The target is a four-helix bundle copper-binding protein from Moraxellaceae.

Target sequence: MMTNLSDCAKACIECSTACTTCAYTCLKEDVQMMRQCIQNCLECSELCKLCAAFDQHQSALRPDLCALCASACERCYVECSQHQHEHCQICTQACQQCAQACRKMAA

Starting nanobody, numbered sequentially along the chain: QVQLQESGGGLVQPGGSLRLSCAASGSISDFDELGWYRQPPGKQREWVATIDSDGKPFYADSVKGRFAISRDNAKNTVYLQMNDLKPEDTAVYYCNAASKRPLSWGQGTQVTVSS

Co-folded model of the target and the binder:
């Protein structure tokens, strides 16, 4: 059981995991077709990791970082939702939930 | 799976207003979040506004203060009131419904802001 994690940090950890899995699984697909999805997932994964870390440290930079993270999650979720692969659909749901949580933190 | 139908788009002059509607085939109270997105010509679809299950709205910085999202659970409809429209608001507008279920998108409605 994780303690002291905000809803934002929990969502970011889950989103980072889903995005990393999605990016690597997309390499087994038509890479040219999946190129934008791969790029968005990798960028989202990195930002989500950083956002979760800064949230745990209660950094003064949290609101700005969460706003950027929400933008990356939105770009990722919009792209992944257009692909029927199971890993894309899992990533879509995780990114949408993460974007929602990050928007609340940044507000 | 819930079906979504957007309407209310059209041609409008800069500074004008439009109200978009998104009718759902089922109860919208089942969704964690309802939202509006748009796809400008030649660009990727981008987030515009969302409204959560508690009725709390969130807006992209580019539309904050000009757009208002609302929901009518009795009519299973989500609205986007767009005021002070600018040429950069020109796009196909999509609504979606998000929950722990698979994501649903509508077919889109065209909004064109031109003098």
């Amino acid at each position: 059981m994780m303690t002291n994690l905000s809803d934002c940090a929990k969502a970011c950890i889950e989103c980072s995991t889903a995005c990393t899995t999605c990016a690597y699984t997309c390499l087994k697909e038509d890479v040219q077709m999946m190129r934008q999805c791969i790029q968005n997932c990798l960028e989202c994964s990195e930002l989500c990791k950083l956002c979760a870390a800064f949230d745990q440290h209660q950094s003064a930079l949290r609101p700005d970082l969460c706003a950027l993270c929400a933008s990356a999650c939105e770009r990722c979720y919009v792209e992944c939702s257009q692909h029927q692969h199971e890993h894309c659909q899992i990533c879509t749901q995780a990114c949408q939930q993460c974007a929602q949580a990050c928007r609340k933190m940044a507000a | 799976q819930v079906q979504l139908q957007e309407s209310g788009g059209g041609l409008v002059q800069p500074g004008g207003s439009l109200r978009l509607s998104c009718a759902a085939s089922g109860s919208i109270s089942d969704f964690d979040e309802l939202g509006w997105y748009r796809q400008p010509p030649g660009k990727q679809r981008e987030w515009v506004a969302t409204i959560d299950s508690d009725g709390k709205p969130f807006y992209a910085d580019s539309v904050k203060g000009r757009f208002a999202i609302s929901r009518d659970n009795a009519k299973n409809t989500v609205y986007l009131q767009m005021n002070d429209l600018k040429p950069e608001d020109t796009a196909v507008y999509y609504c979606n419904a998000a929950s722990k279920r698979p994501l649903s998108w509508g077919q889109g409605t065209q909004v064109t802001v031109s003098s």

All structures and binding effects described here come from prediction, and none has been measured.

## Candidate 1

D32->R + F58->L is predicted to be harmful. In the starting design, binder D32 in CDR1 only grazes target Q100, while F58 in CDR2 packs against target R103 and K104. The edited nanobody cannot be placed on the target with confidence. Leucine lacks the flat ring that suits those long, basic side chains, but either edit could be responsible.

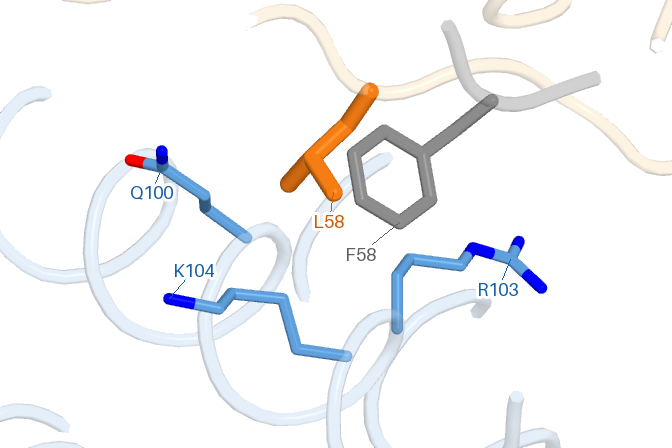
F58->L near target Q100, R103 and K104, with the old side chain in gray, the new one in orange and target residues in blue. Here and below, any dashes link polar atoms that lie close in one sampled model; the text follows the consensus of the predictions, so the two can differ.

## Candidate 2

With D32->Q + T50->R, predicted binding is reduced. Binder D32 and the CDR2 residue T50 make only marginal contact, with target Q100 and R103 respectively, yet replacing both leaves no reliable pose. An arginine at 50 may crowd and repel target R103, though its effect cannot be separated from that of the glutamine.

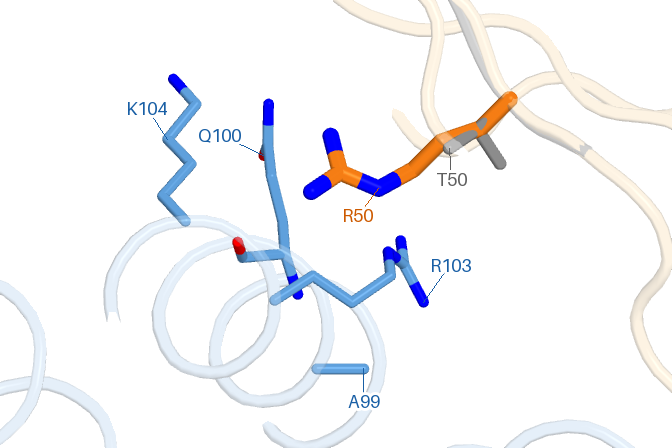
T50->R laid onto the earlier design's pose, with target A99, Q100, R103 and K104.

## Candidate 3

S99->Y + L103->I leaves predicted binding essentially unchanged, and is not kept. In CDR3, binder I103 preserves the leucine's packing on target Y77 and T92 and also reaches target Q96. Binder S99 only brushes target Q93, and the tyrosine finds no steady partner. The backbone of binder K100 loses its hydrogen bond to Q93, which may offset the extra packing.

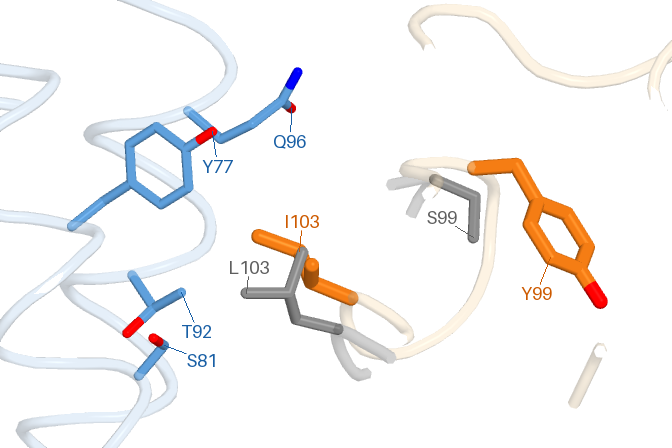
L103->I + S99->Y, with target Y77, S81, T92 and Q96.

## Candidate 4

T50->D + F58->I is inferior by the score. Both binder positions face target R103, and after the edits no dependable pose emerges. Aspartate might seem a natural partner for arginine, but any attraction is evidently insufficient when the ring at 58 is also replaced by a branched aliphatic group.

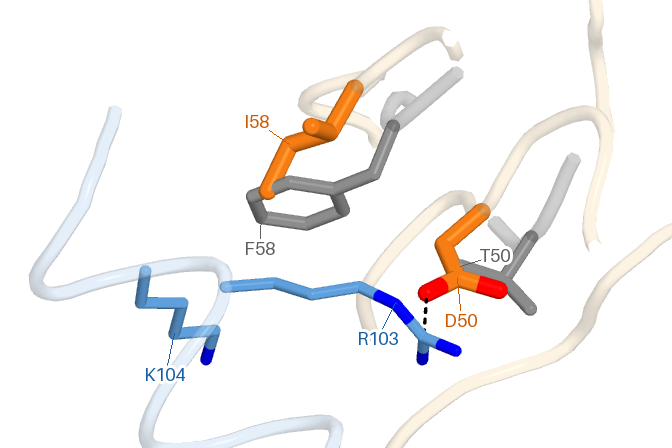
F58->I + T50->D beside target R103 and K104.

## Candidate 5

Predicted binding is reduced by S99->A + L103->R. Binder S99 has little contact to lose, whereas L103 rests on target Y77 and T92. The new complex is too uncertain to interpret. A long, charged side chain may fit poorly on this uncharged patch, although the alanine is not tested alone.

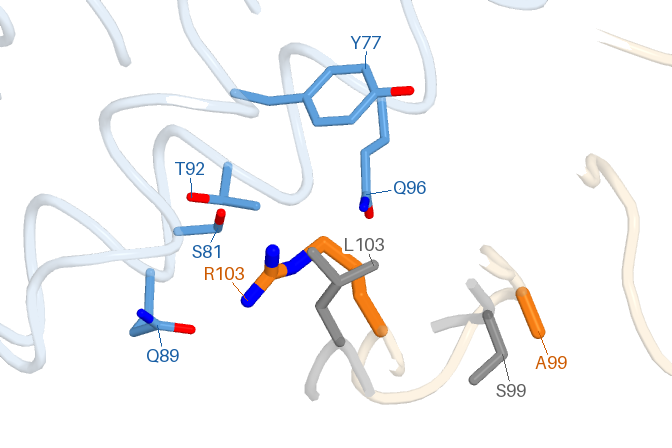
L103->R + S99->A, with target Y77, S81, Q89, T92 and Q96.

## Candidate 6

The pair F58->N + N96->L is predicted to be harmful. It removes the binder ring that lies against target R103 and K104, along with the amide of binder N96, which sits at the base of CDR3 and lightly touches target Y77 and Q96. No clear binding arrangement remains, and the loss cannot be assigned to one site.

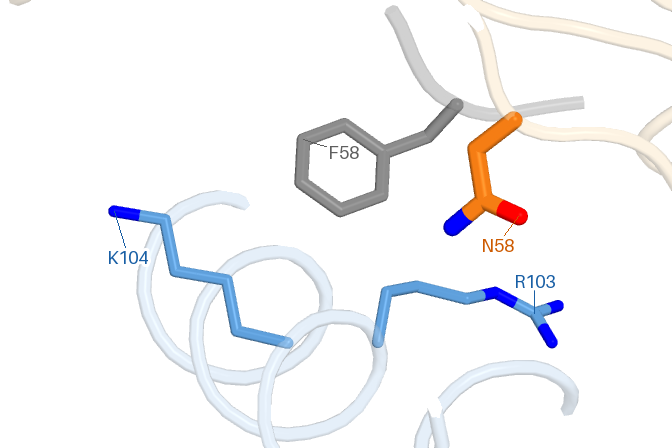
F58->N beside target R103 and K104.

## Candidate 7

T50->E alone is inferior by the score. The binder's threonine lies at the edge of target R103, but glutamate yields an uncertain pose instead of an identifiable salt bridge. The site may need a small, neutral residue, which would also fit the results with arginine and aspartate. An opposite charge nearby does not guarantee a useful pairing.

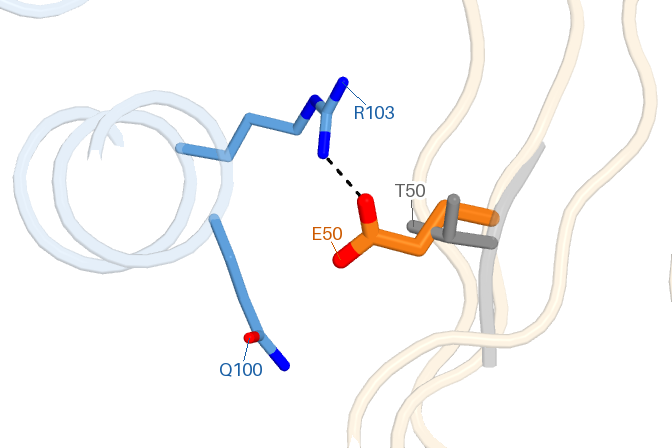
T50->E near target Q100 and R103.

## Candidate 8

For E33->L + A98->Y, predicted binding is reduced. Binder E33 in CDR1 forms a salt bridge with target R103, and binder A98 in CDR3 packs on target Q96. Leucine cannot supply the charge, and tyrosine may be too large for the alanine's space. Either could explain why the candidate has no convincing placement.

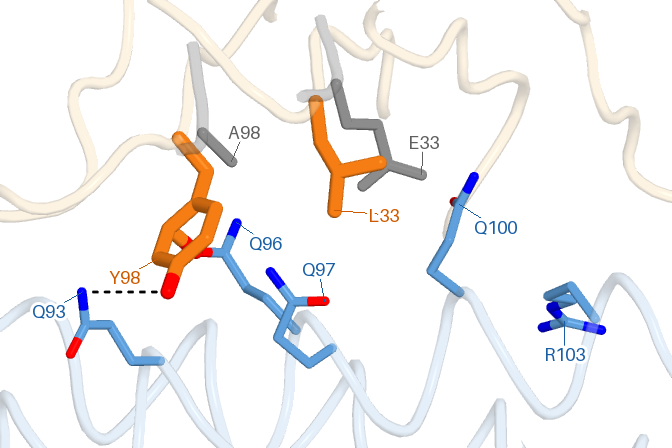
E33->L + A98->Y, with target Q93, Q96, Q97, Q100 and R103.

## Candidate 9

N96->T is predicted to be harmful. Binder N96 sits only loosely against target Y77 and Q96, so its contacts hardly explain why the pose becomes unreliable. Threonine is polar too, but shorter and branched near the backbone. The reach or shape of the amide may be what matters.

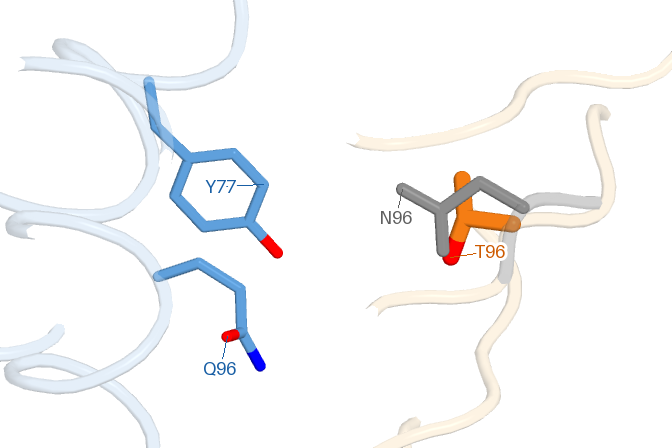
N96->T near target Y77 and Q96.

## Candidate 10

On its own, F58->R is inferior by the score. The binder's phenyl ring packs on target R103 and K104, and with arginine in its place the model settles on no trustworthy complex. The edit puts a positive charge beside two others and removes a rigid packing surface, and both changes probably count against it.

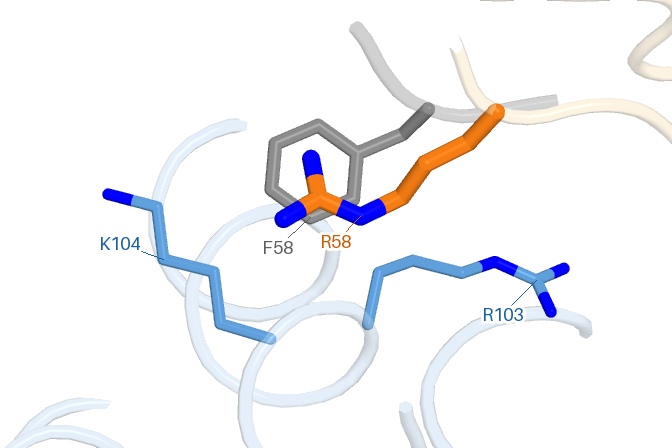
F58->R beside target R103 and K104.

## Candidate 11

P57->A + F58->N reduces predicted binding. Binder P57 in CDR2 has no steady target contact, though it may shape the loop, and F58 again gives up its ring beside target R103 and K104. The pose is unresolved. Every non-aromatic replacement at 58 so far accompanies a loss, which points toward the ring.

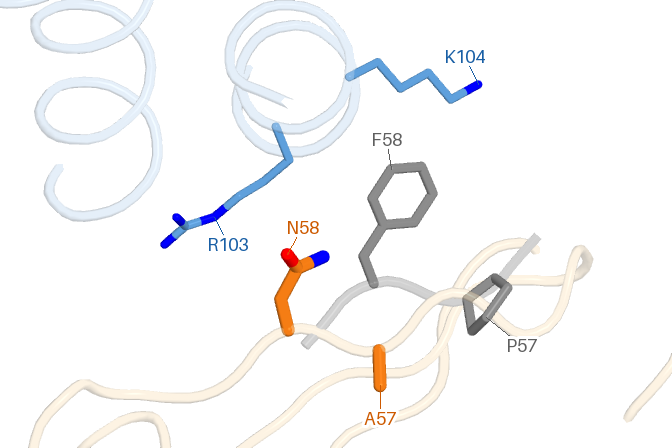
F58->N + P57->A, with target R103 and K104.

## Candidate 12

F58->Y + R101->P is predicted to be helpful, and becomes the current lead. Binder Y58 keeps an aromatic ring on target R103, although it no longer packs on K104. In CDR3, binder R101 has no steady partner, while the proline just reaches target Q93.

Nearby, binder K100 trades its backbone hydrogen bond to Q93 for packing, and binder P102 settles on target T92. The salt bridge from binder D52 to target K104 disappears, so it seems dispensable. Proline may help by restricting the loop, but neither edit is isolated here.

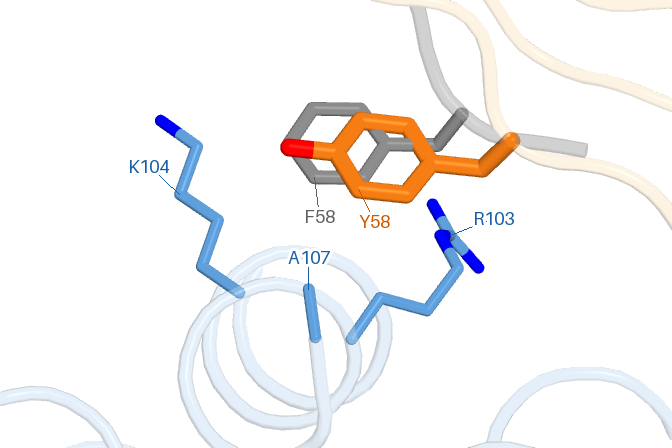
F58->Y, with target R103, K104 and A107.

## Candidate 13

Adding L103->P improves predicted binding, and this candidate takes over as the current lead. In the previous lead, binder L103 has no steady target contact. The proline packs on target Y77, S81 and T92, suggesting that a compact, rigid ring seats this part of CDR3 well against the helices.

The effect spreads. Binder E33 gains a hydrogen bond to target Q96, and framework Y37 gains both packing and a hydrogen bond with target E74. Binder K100 and P102 lose their packing on target Q93 and T92.

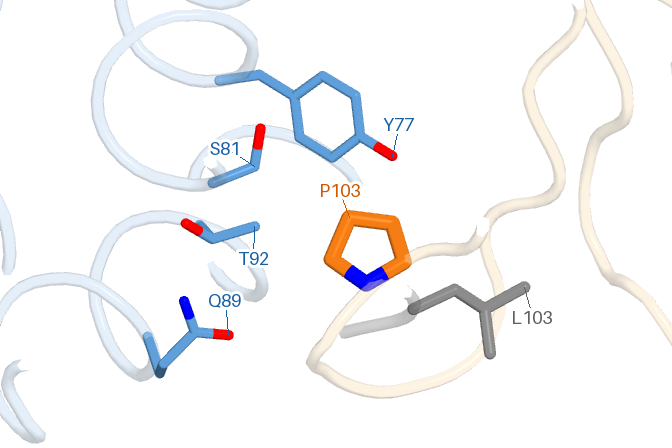
L103->P, with target Y77, S81, Q89 and T92.

## Candidate 14

N96->L is far inferior to the current lead by the score. Here binder N96 both packs on target Y77 and hydrogen-bonds to it. Leucine is similar in size but cannot make that bond, and the complex loses its defined pose. Together with the threonine result, this suggests a need for a polar group with the right geometry.

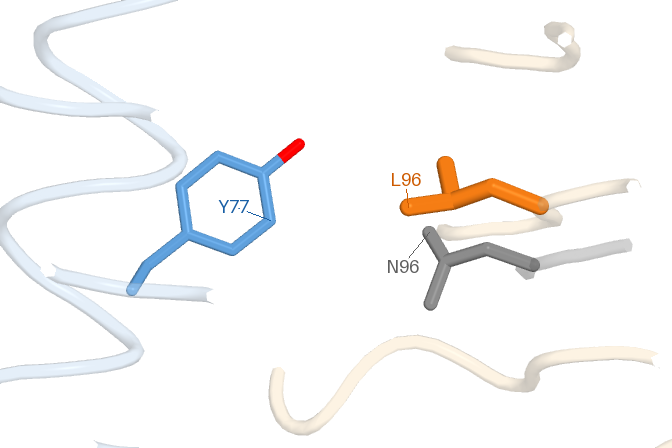
N96->L beside target Y77.

## Candidate 15

Y58->F + P102->S is predicted to be helpful, and both edits enter the current lead. By this stage binder Y58 packs on both target R103 and K104, and the restored phenylalanine does the same, so the hydroxyl appears unnecessary. Binder P102 only skims target Q89, and serine makes no lasting contact.

Binder P101 stops packing on Q89 and gains a backbone hydrogen bond to target Q93. Serine may free the loop to make that bond, though the improvement belongs to the pair of edits.

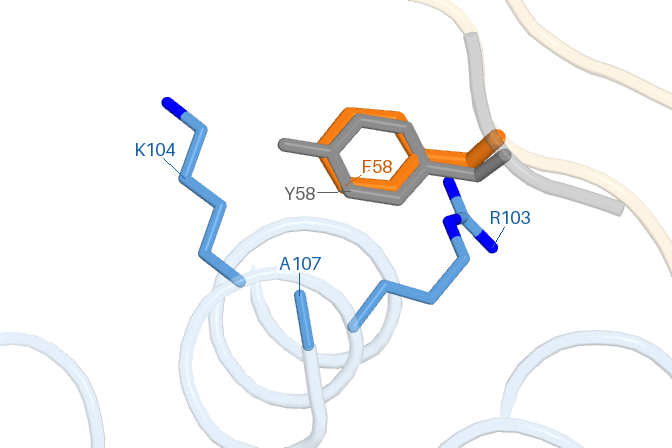
Y58->F, with target R103, K104 and A107.

## Candidate 16

With D52->V + A97->T, predicted binding is sharply reduced. In the current lead, binder D52 in CDR2 only grazes target Q100 and K104, and A97 in CDR3 has minimal contact with target Y77. The candidate has no credible pose, and such faint contacts do not explain so large a loss. Removing a negative charge near K104, or adding branched side chains that disturb the loops, could contribute.

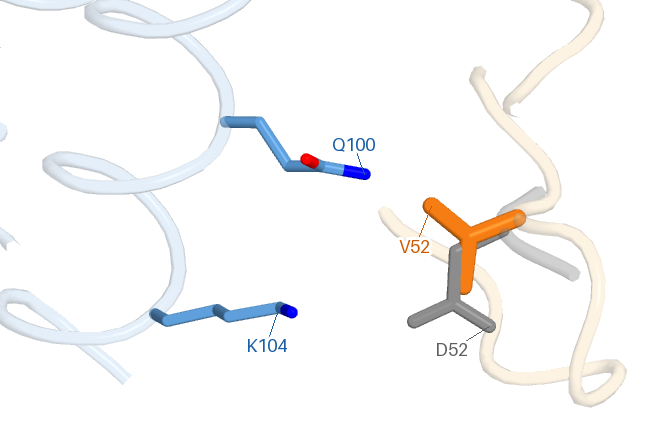
D52->V laid onto the earlier design's pose, with target Q100 and K104.

## Final design

Candidate 15 is the best overall. It differs from the start by R101->P + P102->S + L103->P, all in CDR3, with position 58 back to phenylalanine. Its predicted binding is greatly improved over the start, and the modelled interface is moderately confident.

Final sequence: QVQLQESGGGLVQPGGSLRLSCAASGSISDFDELGWYRQPPGKQREWVATIDSDGKPFYADSVKGRFAISRDNAKNTVYLQMNDLKPEDTAVYYCNAASKPSPSWGQGTQVTVSS

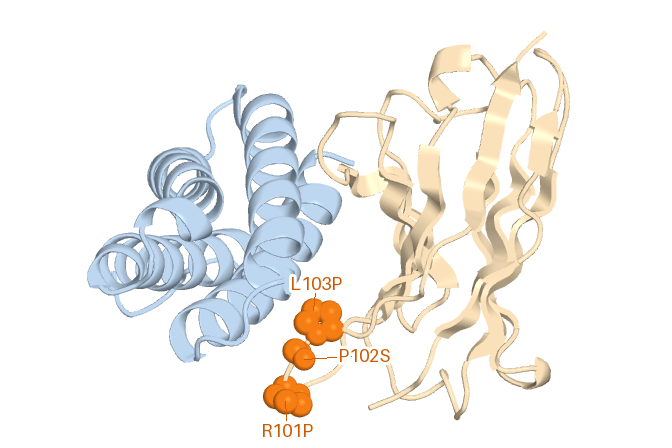
The final complex, with the target in pale blue, the binder in pale orange and side chains that differ from the start as orange spheres.

## What the target wants

Around target R103 and K104, the predictions favor an aromatic residue, F or Y, at binder position 58. They also favor keeping the small, neutral T50, which ends up hydrogen-bonded to R103. Binder E33 supplies the salt bridge to R103 and contacts target Q96 and Q100, although its importance is never tested alone.

Around target Y77, they favor the amide of binder N96 and a compact nonpolar residue at binder 103, with proline the best of those tried. Binder A98 fits against target Q96, and the backbone of binder P101 bonds to target Q93. Binder 102 needs no direct contact.

The binder's framework carries the rest of the modelled interface and is never varied. Its aromatic Y37, W47 and W105 together cover target E74, Y77, V78 and R103, with hydrogen bonds from Y37 to E74 and from W105 to target S81. Binder Q44 hydrogen-bonds to target Q36, and binder R45 packs on V78.

The predictions disfavor non-aromatic residues at binder 58, charged residues at 50, and leucine or threonine at 96. Arginine at 103, leucine at 33, tyrosine at 98 and the changes at 32, 52 and 97 appear only in unfavorable pairs, so the case against each is weaker. Even lightly touching residues call for care, since replacing T50 or N96 alone is enough to reduce predicted binding.